The binder, an antibody Fv, covers a stretch of strands and loops on a bacterial DUF4178 domain-containing protein, where aspartates and glutamates lie among a few aromatic side chains.

Target sequence: MAFGFFKKKKKEENKTPHYDPNNIRITDIRAGFFLEYDAKTWEVTEEYEYDWGDNEFSYSFLLRSASEEIYLSLENEGELEIALTNKIRLIKLGEDLDDQIAENKRPPKTITYEGVKYYRDNESPGYYRNTATTKREESIEMITWDYYDDDEEKTISIEQFGEREFEAYIGHYVEEYEFSNILPSSEPPIAL

Starting design: VH: EVQLVQSGAEVKKPGSSVKVSCKASGGTFSNRILSWVRQAPGQGLEWMGGIIIKEGVTNYAQKFQGRVTITADESTSTAYMELSSLRSEDTAVYYCARVFKRRPVLTSWGQGTLVTVSS VL: NFMLTQPHSVSESPGKTVTISCTRSSGSITSNSVYWYQQRPGSAPTTVIYRNTRRASGVPDRFSGSIDSSSNSASLTISGLKTEDEADYYCQSFDGSRRSLVFGGGTKLTVL

Structure prediction before any mutation:
């Protein structure tokens, strides 16, 4: 559903300090929560906060199942946007990509990966942190470039933290209804 | 690369209808979300309505409800906006534009179609 | 439903900084993202700022967007003004209750 542009949502939201136990939404997840997606149970093991300035934030979560890890990104700045991604080595996106970024101060306008052409949509400076280990004032400065395919269903993100320090992600957008059985943690981590 | 190409300018009489076409290229047409926006001479931008092509779902601005019809033809990759019961104040440039699939922003605009309504 | 109000025109000298405001009449400016478009005479608009603060690809870093909750407004700031910045600028947001796009009235920027 395109962010509700053509369809009115009739769902009433219950307001609680963090979440309503009778109606837990994807936007309520935190490290330690569990959820179901793609017929698997996932644990939210890490939580990251991106600060874009002017009190604008987005979040990324590391989800772990029995055999897999995947990242879930959430942006909820009036419109809810959810993506599932995996880390990808920068060299897989382009043999000389790190050199191109160093020389041109940004990656190329297009990237082709596995026969799919992706277009650079934005350049977003900001700050990021792991919320469990890092205070907001200690967030790390970074720049993000987001790419989308022609159908705006697949995405690549490139994050730069230093002259030659990159993380890259590749994945696709999903809808909130694809997640179910969202549950808060019942126990603290063993490593206490 | 050209993404949205609109039909040519039209001169119409009051009380008639106009149908502006918008041919899309790039990507899969059925996955497109398109809007129509008009701009009267010397005036600002005005949203008229839009279509989710895959679902065949339309939504119209209240001002145009009952006078505007937005359709799409997947076989020709072309969207249409028809405005009926034309008046002189409908003289404007009419744009088709792509709505980004995840955000309410217009990312690609057609070149515009001037519709002149005069007696 | 709400309106977005912009100044009709602003002007400033090359090299200076200009700020174009966009004030929301009802409901919070933070309820829906604000987008900014540049339109040159005879041309279709192009996006310069999306999601309040983020520059569209290819937009110079002297363009910036911001939100001020206390005045219920968004702003487009252009520093180091150049003559090619002379254009009409529109803010735009989404009205969820009507499921429609809402444009500001537009601001003509003159670079003298």
């Amino acid at each position: 559903m395109a962010f509700g542009f053509f369809k009115k949502k009739k769902k009433e939201e219950n307001k609680t300090p963090h979440y309503d136990p009778n109606n837990i939404r994807i936007t309520d997840i935190r490290a330690g929560f569990f959820l179901e997606y793609d017929a698997k149970t996932w644990e939210v093991t890490e939580e990251y906060e991106y600060d874009w300035g002017d009190n604008e934030f987005s979040y990324s979560f590391l989800l772990r199942s029995a055999s897999e890890e995947i990242y879930l990104s959430l942006e909820n700045e009036g419109e809810l946007e959810i993506a599932l991604t995996n880390k990808i080595r920068l060299i897989k996106l382009g043999e000389d990509l790190d050199d191109q970024i160093a020389e041109n101060k940004r990656p190329p306008k297009t990237i082709t990966y596995e026969g799919v052409k992706y277009y650079r949509d934005n350049e977003s400076p900001g700050y990021y942190r792991n919320t469990a280990t890092t205070k907001r004032e200690e967030s790390i400065e970074m720049i993000t470039w987001d790419y989308y395919d022609d159908d705006e269903e697949k995405t690549i993100s490139i994050e730069q933290f230093g002259e030659r320090e990159f993380e890259a992600y590749i994945g696709h957008y999903v809808e909130e209804y694809e997640f179910s059985n969202i549950l808060p943690s019942s126990e603290p981590p063993i490593a206490l | 690369e050209v993404q949205l190409v609109q039909s040519g300018a039209e001169v119409k009489k009051p009380g008639s209808s106009v149908k502006v076409s918008c041919k899309a290229s790039g990507g899969t047409f059925s996955n497109r979300i398109l809007s129509w926006v008009r701009q009267a001479p010397g005036q600002g931008l005005e949203w008229m309505g839009g279509i989710i092509i895959k679902e065949g779902v339309t939504n119209y601005a209240q001002k145009f409800q009952g006078r505007v019809t937005i359709t799409a033809d997947e076989s020709t990759s072309t969207a249409y906006m028809e405005l009926s019961s034309l008046r002189s104040e409908d003289t404007a440039v009419y744009y088709c534009a792509r709505v980004f699939k995840r955000r309410p922003v217009l990312t690609s605009w057609g070149q515009g179609t001037l519709v002149t309504v005069s007696s | 439903n709400f309106m977005l109000t912009q100044p009709h025109s602003v002007s400033e000298s090359p090299g200076k900084t200009v700020t174009i405001s966009c004030t929301r009449s009802s409901g919070s400016i933070t309820s829906n993202s604000v987008y900014w478009y540049q339109q040159r005479p005879g041309s279709a608009p192009t996006t310069v700022i999306y999601r309040n603060t983020r520059r569209a690809s290819g937009v110079p870093d002297r363009f910036s967007g911001s939100i001020d909750s206390s005045s219920n407004s968004a702003s487009l700031t252009i520093s180091g003004l150049k003559t090619e910045d002379e254009a009409d600028y529109y803010c735009q947001s989404f009205d969820g209750s009507r499921r429609s796009l809402v444009f500001g009235g537009g601001t003509k920027l003159t670079v003298l």

Binder residues carry H: for the heavy chain or L: for the light chain and are numbered sequentially along each chain, while target residues have no prefix. At the start, the heavy chain meets the target loop from D150 to E153, along with Y148 and Y173. The light chain lies over W52, E56, E75 and D121, and both chains touch phenylalanines near the target's N terminus.

All structures and changes in binding here are computed predictions, and none has been checked by measurement. Each step makes one or two swaps in the baseline, the best design up to that point.

## Step 1: H:R102Y

Carrying H:R102Y, the binder is predicted to bind better than the baseline. In CDR-H3, the arginine rests against E81 and Y173 without forming a salt bridge, and the tyrosine keeps the Y173 contact. An aromatic ring may suit this neighbour better than a flexible side chain with an unpaired charge. The swap is carried forward.

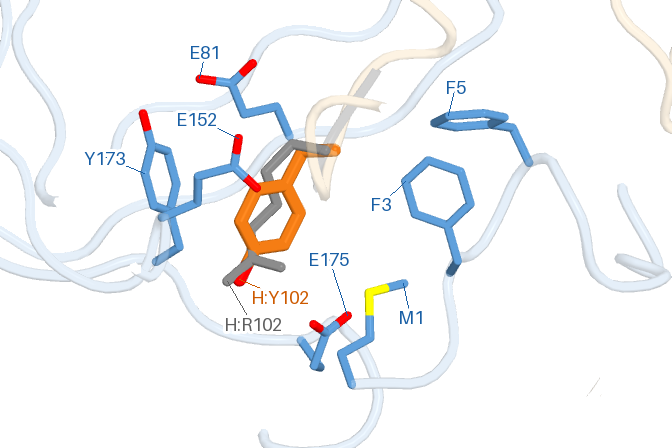
H:R102Y near E81, Y173 and E175, with the old side chain in gray, the new one in orange and target residues in blue. Dashes in these pictures mark polar contacts in a single prediction; the discussion ignores those that don't recur across predictions.

## Step 2: H:F100H/L:T53S

The complex with the H:F100H/L:T53S variant is predicted to be far weaker than the baseline complex. Beforehand, H:F100 lies against Y148 and E152, while L:T53 touches D54 and hydrogen-bonds to E56. The variant cannot be placed reliably, so its contacts are unknown. A smaller, more polar ring may fill the phenylalanine's place poorly, but either swap could be responsible. Neither is kept.

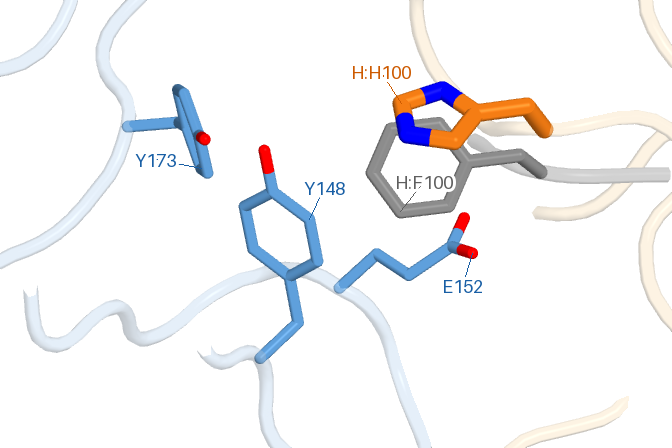
H:F100H beside target residues Y148, E152 and Y173.

## Step 3: H:V99A

With H:V99A introduced, predicted affinity falls sharply. This CDR-H3 valine nestles against F3 and F5, and the alanine variant yields no dependable model of the complex. Removing two methyl groups plausibly costs hydrophobic contact or support for the loop. The valine stays.

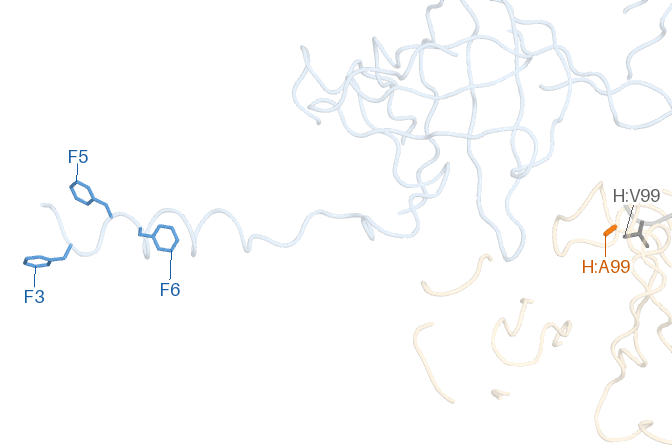
H:V99A with target residues F3, F5 and F6.

## Step 4: H:R98K/L:T53V

For the H:R98K/L:T53V variant, computed affinity rises far above the baseline. At the base of CDR-H3, lysine preserves the salt bridge to E152 but gives up arginine's packing there and its hydrogen bond to the D150 backbone. In CDR-L2, valine packs against E56, replacing threonine's hydrogen bond to that residue and its contact with D54.

These contacts do not explain so large a gain, and neither swap can be credited alone. Both enter the baseline.

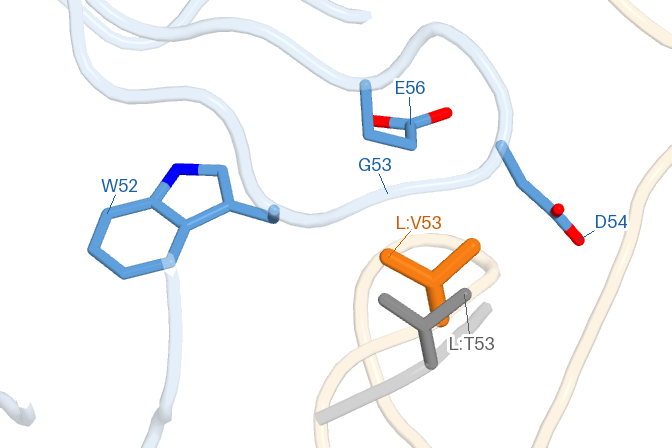
L:T53V among target residues W52, D54 and E56.

## Step 5: H:G26D/H:Y102P

Carrying H:G26D/H:Y102P, the binder is expected to bind less well than the baseline. H:G26 only grazes D150, and aspartate puts a negative charge close to it. Proline retains the tyrosine's contact with Y173 but not with E81, and H:T28 loses its backbone hydrogen bond to D151. Charge repulsion and loss of the aromatic ring are both plausible costs. The pair is dropped.

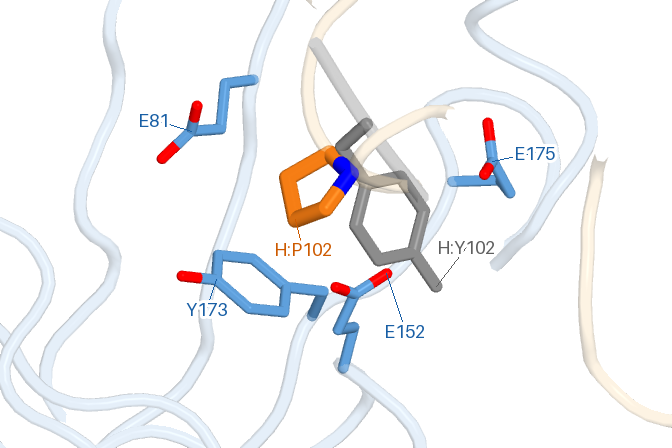
H:Y102P near target residues E81, Y173 and E175.

## Step 6: H:N31K/L:S33R

The H:N31K/L:S33R variant forms a complex predicted to be tighter than the baseline's. In CDR-H1, asparagine's hydrogen bond to E153 gives way to lysine's salt bridges with D151 and E153. In CDR-L1, serine bonds to the E77 backbone, whereas arginine reaches the carboxylates of E56, E75 and E77.

Each swap sets a long, positive side chain among several acids, a likely reason for the pair's advantage even though L:R54 loses its bridge to E75. Both are carried forward.

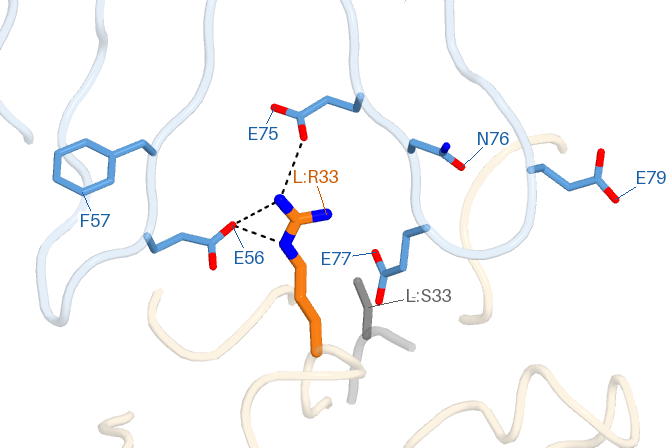
L:S33R with target residues E56, E75, E77 and E79.

## Step 7: H:G27R/L:R33N

With H:G27R/L:R33N introduced, modelled affinity falls steeply. Asparagine still hydrogen-bonds to E77 but cannot replace the salt bridges of L:R33. H:G27 sits at the edge of D150 and D151, where arginine finds no stable partner. The binder also shifts, and D151 loses bonds to H:T28 and H:R32. Positive charge thus seems useful only where it can pair up. The baseline stands.

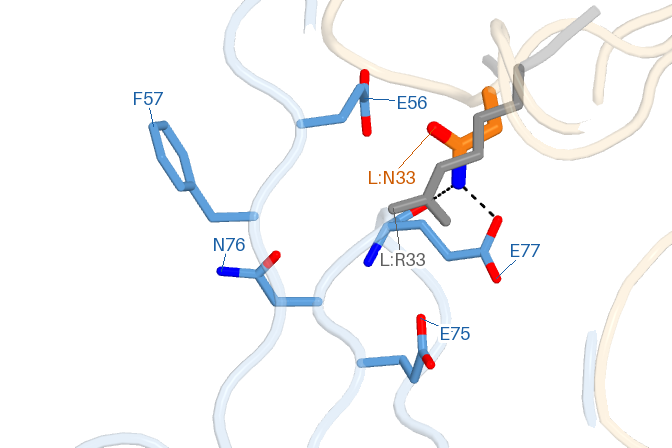
L:R33N beside target residues E56, E75 and E77.

## Step 8: H:K31N/H:Y102R

For the H:K31N/H:Y102R variant, predicted affinity drops far below the baseline. Both swaps restore starting residues. Asparagine merely brushes D151, where lysine bridges both D151 and E153, and arginine leans on E79 instead of the tyrosine's E81 and Y173. This agrees with step 1 and suggests a role for the lysine, without isolating it. Neither reversal is kept.

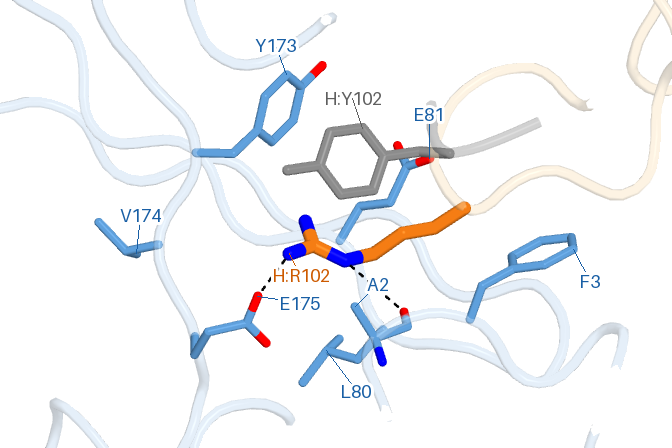
H:Y102R near target residues L80, E81, Y173 and E175.

## Step 9: H:T28Y

Carrying H:T28Y, the binder is essentially unchanged in predicted binding. This CDR-H1 threonine hydrogen-bonds to D151 through both its side chain and its backbone, and tyrosine keeps only the backbone bond. H:V2 and H:G27 gain contacts with D150, while H:K31 and H:K101 lose salt bridges to D151 and E153, respectively. The changes may cancel, or the side chain may matter little here. The baseline retains threonine.

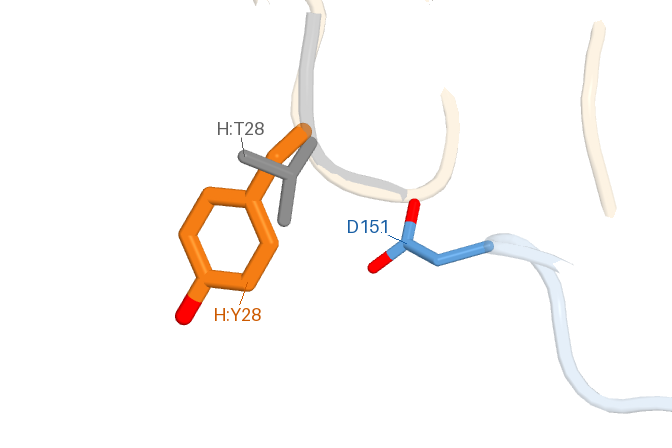
H:T28Y next to target residue D151.

## Step 10: L:R54H

The complex with the L:R54H variant is computed to be about as tight as the baseline's. In CDR-L2, arginine packs against W52 and S124, hydrogen-bonds to S124 and forms a salt bridge with D146. Histidine preserves all of this except the salt bridge, which suggests that this charge pair is dispensable. With no clear gain, the swap is not adopted.

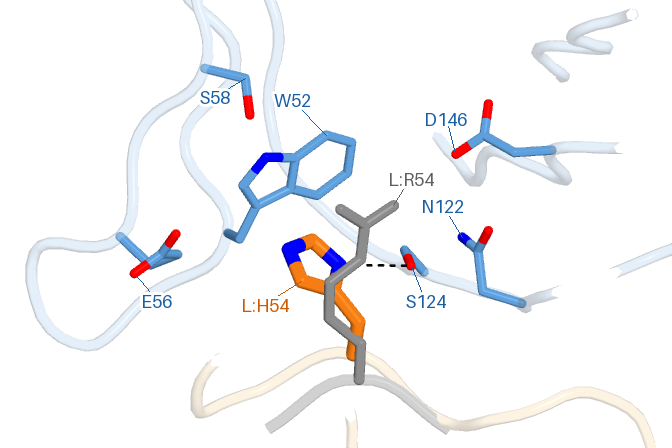
L:R54H among target residues W52, S124 and D146.

## Step 11: H:G27H

With H:G27H introduced, predicted affinity falls. Histidine settles against D150, which glycine hardly reaches, but H:T28 loses its hydrogen bonds to D151 and H:R32 loses its salt bridge there. Glycine takes little room and allows unusual backbone angles, so a bulky replacement may disturb CDR-H1, as the similar losses in step 7 also suggest. The glycine remains.

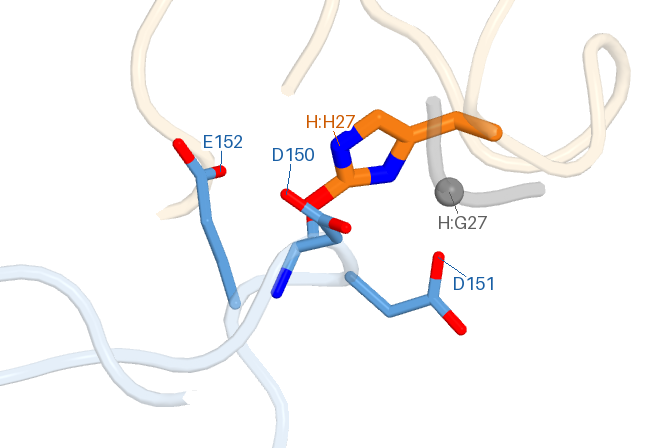
H:G27H beside target residues D150, D151 and E152.

## Step 12: L:R33Q/L:R51Q

For the L:R33Q/L:R51Q variant, expected affinity falls far below the baseline. Before the swaps, L:R33 pairs with E56, E75 and E77, and L:R51 with E77 and E81. No trustworthy binding arrangement emerges afterwards. Glutamine is long and polar but neutral, so the result points to a need for positive charge over this patch, although each arginine's share is unknown. Both arginines stay.

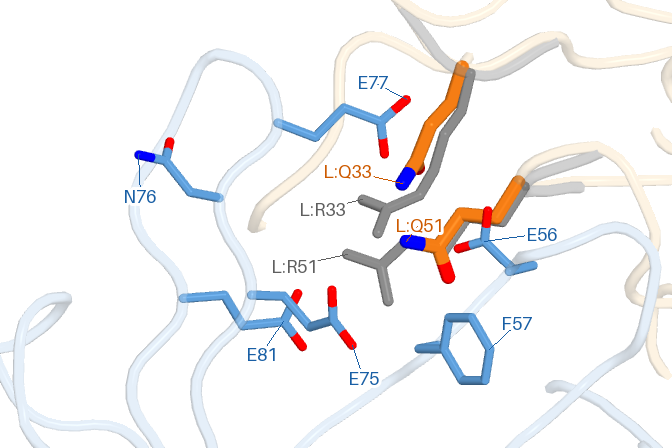
L:R33Q/L:R51Q laid onto the baseline pose, with target residues E56, E75, E77 and E81.

## Step 13: H:Y102N/L:R33S

Carrying H:Y102N/L:R33S, the binder is predicted to bind more weakly than the baseline. Asparagine only skims E81 and Y173, against which tyrosine packs. Serine hydrogen-bonds to E79 and the E77 backbone in place of arginine's salt bridges. Taken together, these short, neutral side chains appear not to make up for the ring and the charge. The variant is set aside.

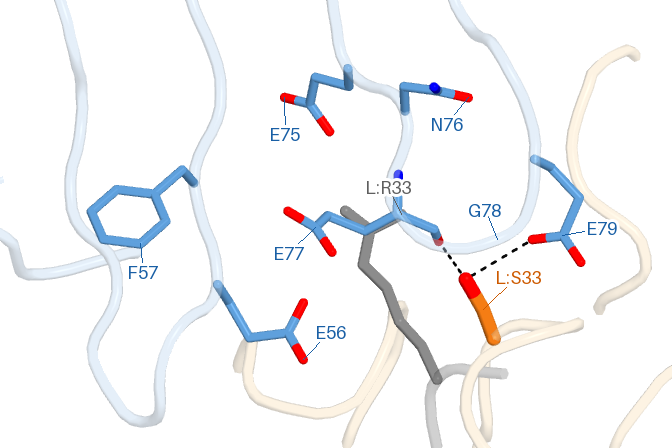
L:R33S with target residues E56, E75, E77 and E79.

## Step 14: H:P104Y/L:A56Q

The H:P104Y/L:A56Q variant is modelled to hold the target about as tightly as the baseline does. Tyrosine extends proline's contact with E77 to E79, and glutamine hydrogen-bonds to D121, which alanine scarcely meets. Meanwhile, L:R33 loses its salt bridge to E77. That loss, or the cost of stripping water from polar groups, may offset the added contacts. Neither swap is carried forward.

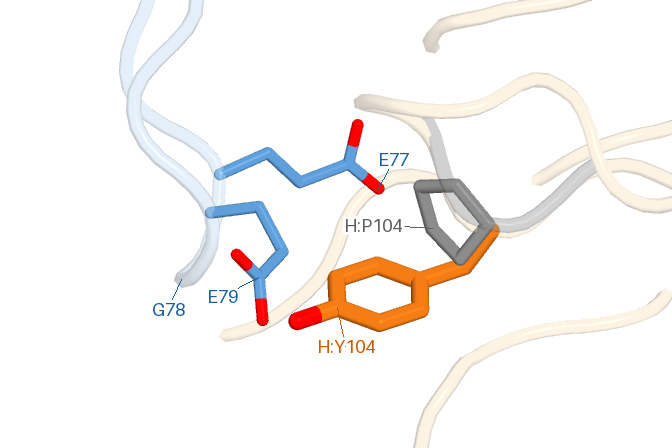
H:P104Y near target residues E77, G78 and E79.

## Step 15: L:R54M

With L:R54M introduced, computed affinity declines. Methionine still lies against W52 but lacks arginine's contacts with S124 and D146, and nearby L:R51 loses its bridges to E77 and E81. Histidine gives up D146 without a clear penalty in step 10, so the likelier causes are the loss of the S124 contacts and the disturbance of L:R51. The baseline keeps arginine.

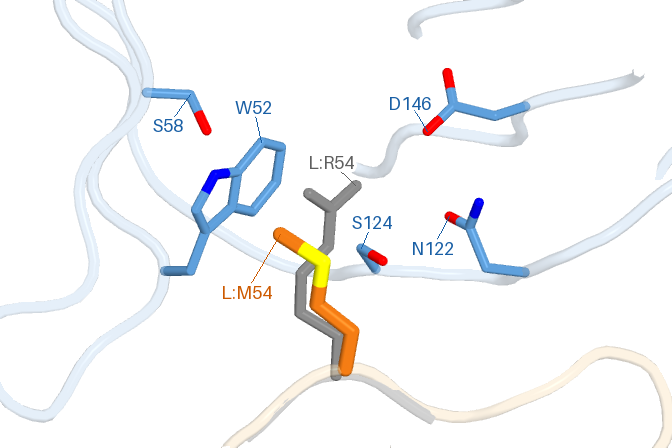
L:R54M among target residues W52, S124 and D146.

## Step 16: H:K98F/H:R103S

For the H:K98F/H:R103S variant, predicted affinity falls a long way below the baseline. Lysine pairs with E152, whereas phenylalanine makes no lasting target contact. Arginine bridges E81 and D121 and hydrogen-bonds to Y148, whereas serine just grazes E77. H:K31 and H:R32 also lose their bridges to D151. Removing both CDR-H3 charges probably loosens the heavy chain's hold beyond the swapped positions. Both swaps are discarded.

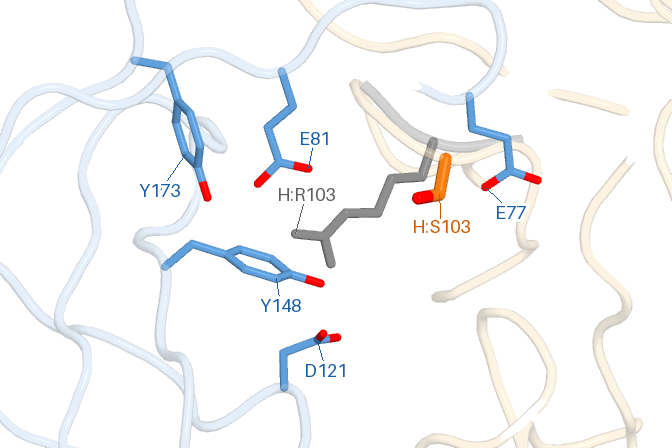
H:R103S with target residues E77, E81, D121 and Y148.

## The resulting design

The best design in the series is the baseline from step 6, which carries H:N31K/H:R98K/H:R102Y/L:S33R/L:T53V and is predicted to bind far better than the start.

Final design: VH: EVQLVQSGAEVKKPGSSVKVSCKASGGTFSKRILSWVRQAPGQGLEWMGGIIIKEGVTNYAQKFQGRVTITADESTSTAYMELSSLRSEDTAVYYCAKVFKYRPVLTSWGQGTLVTVSS VL: NFMLTQPHSVSESPGKTVTISCTRSSGSITSNRVYWYQQRPGSAPTTVIYRNVRRASGVPDRFSGSIDSSSNSASLTISGLKTEDEADYYCQSFDGSRRSLVFGGGTKLTVL

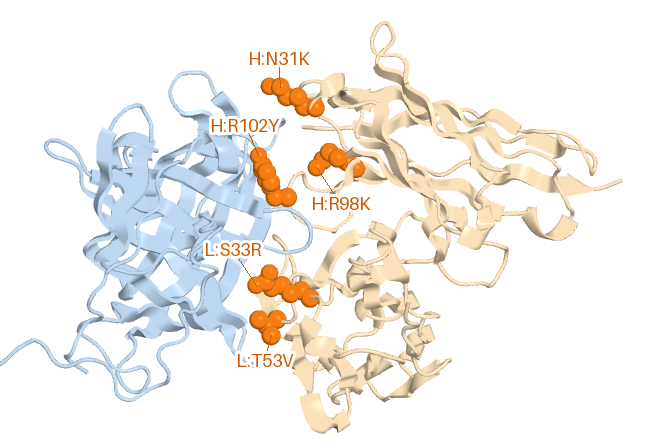
The whole final complex, with the target in pale blue, the binder in pale orange and the side chains that differ from the start as orange spheres.

## What this target wants from a binder

The predictions favor long, positive side chains placed within reach of the target's clustered acids. H:K31, H:R32, H:K98 and H:K101 engage the loop from D150 to E153. L:R33 and L:R51 cover E56, E75, E77 and E81, and H:R103 spans E81 and D121. Most of this evidence comes from paired swaps, so it supports the network more firmly than any single member.

Beside the target's aromatic residues, the models favor packing: H:F100 against Y148, tyrosine at H:102 against Y173, and L:V53 against W52 and E56. At L:54 they prefer arginine or histidine, which can both lie against W52 and hydrogen-bond to S124. Valine is favored over alanine at H:99, although its early partners F3 and F5 are absent from the final modelled interface.

The predictions argue against neutralizing the paired charges, putting bulk at H:G27 and, less certainly, placing an acid beside D150. Larger side chains at H:28, or at H:104 and L:56 together, are tolerated but bring no clear benefit. A new contact is best judged alongside what it displaces, especially the CDR-H1 bonds to D151.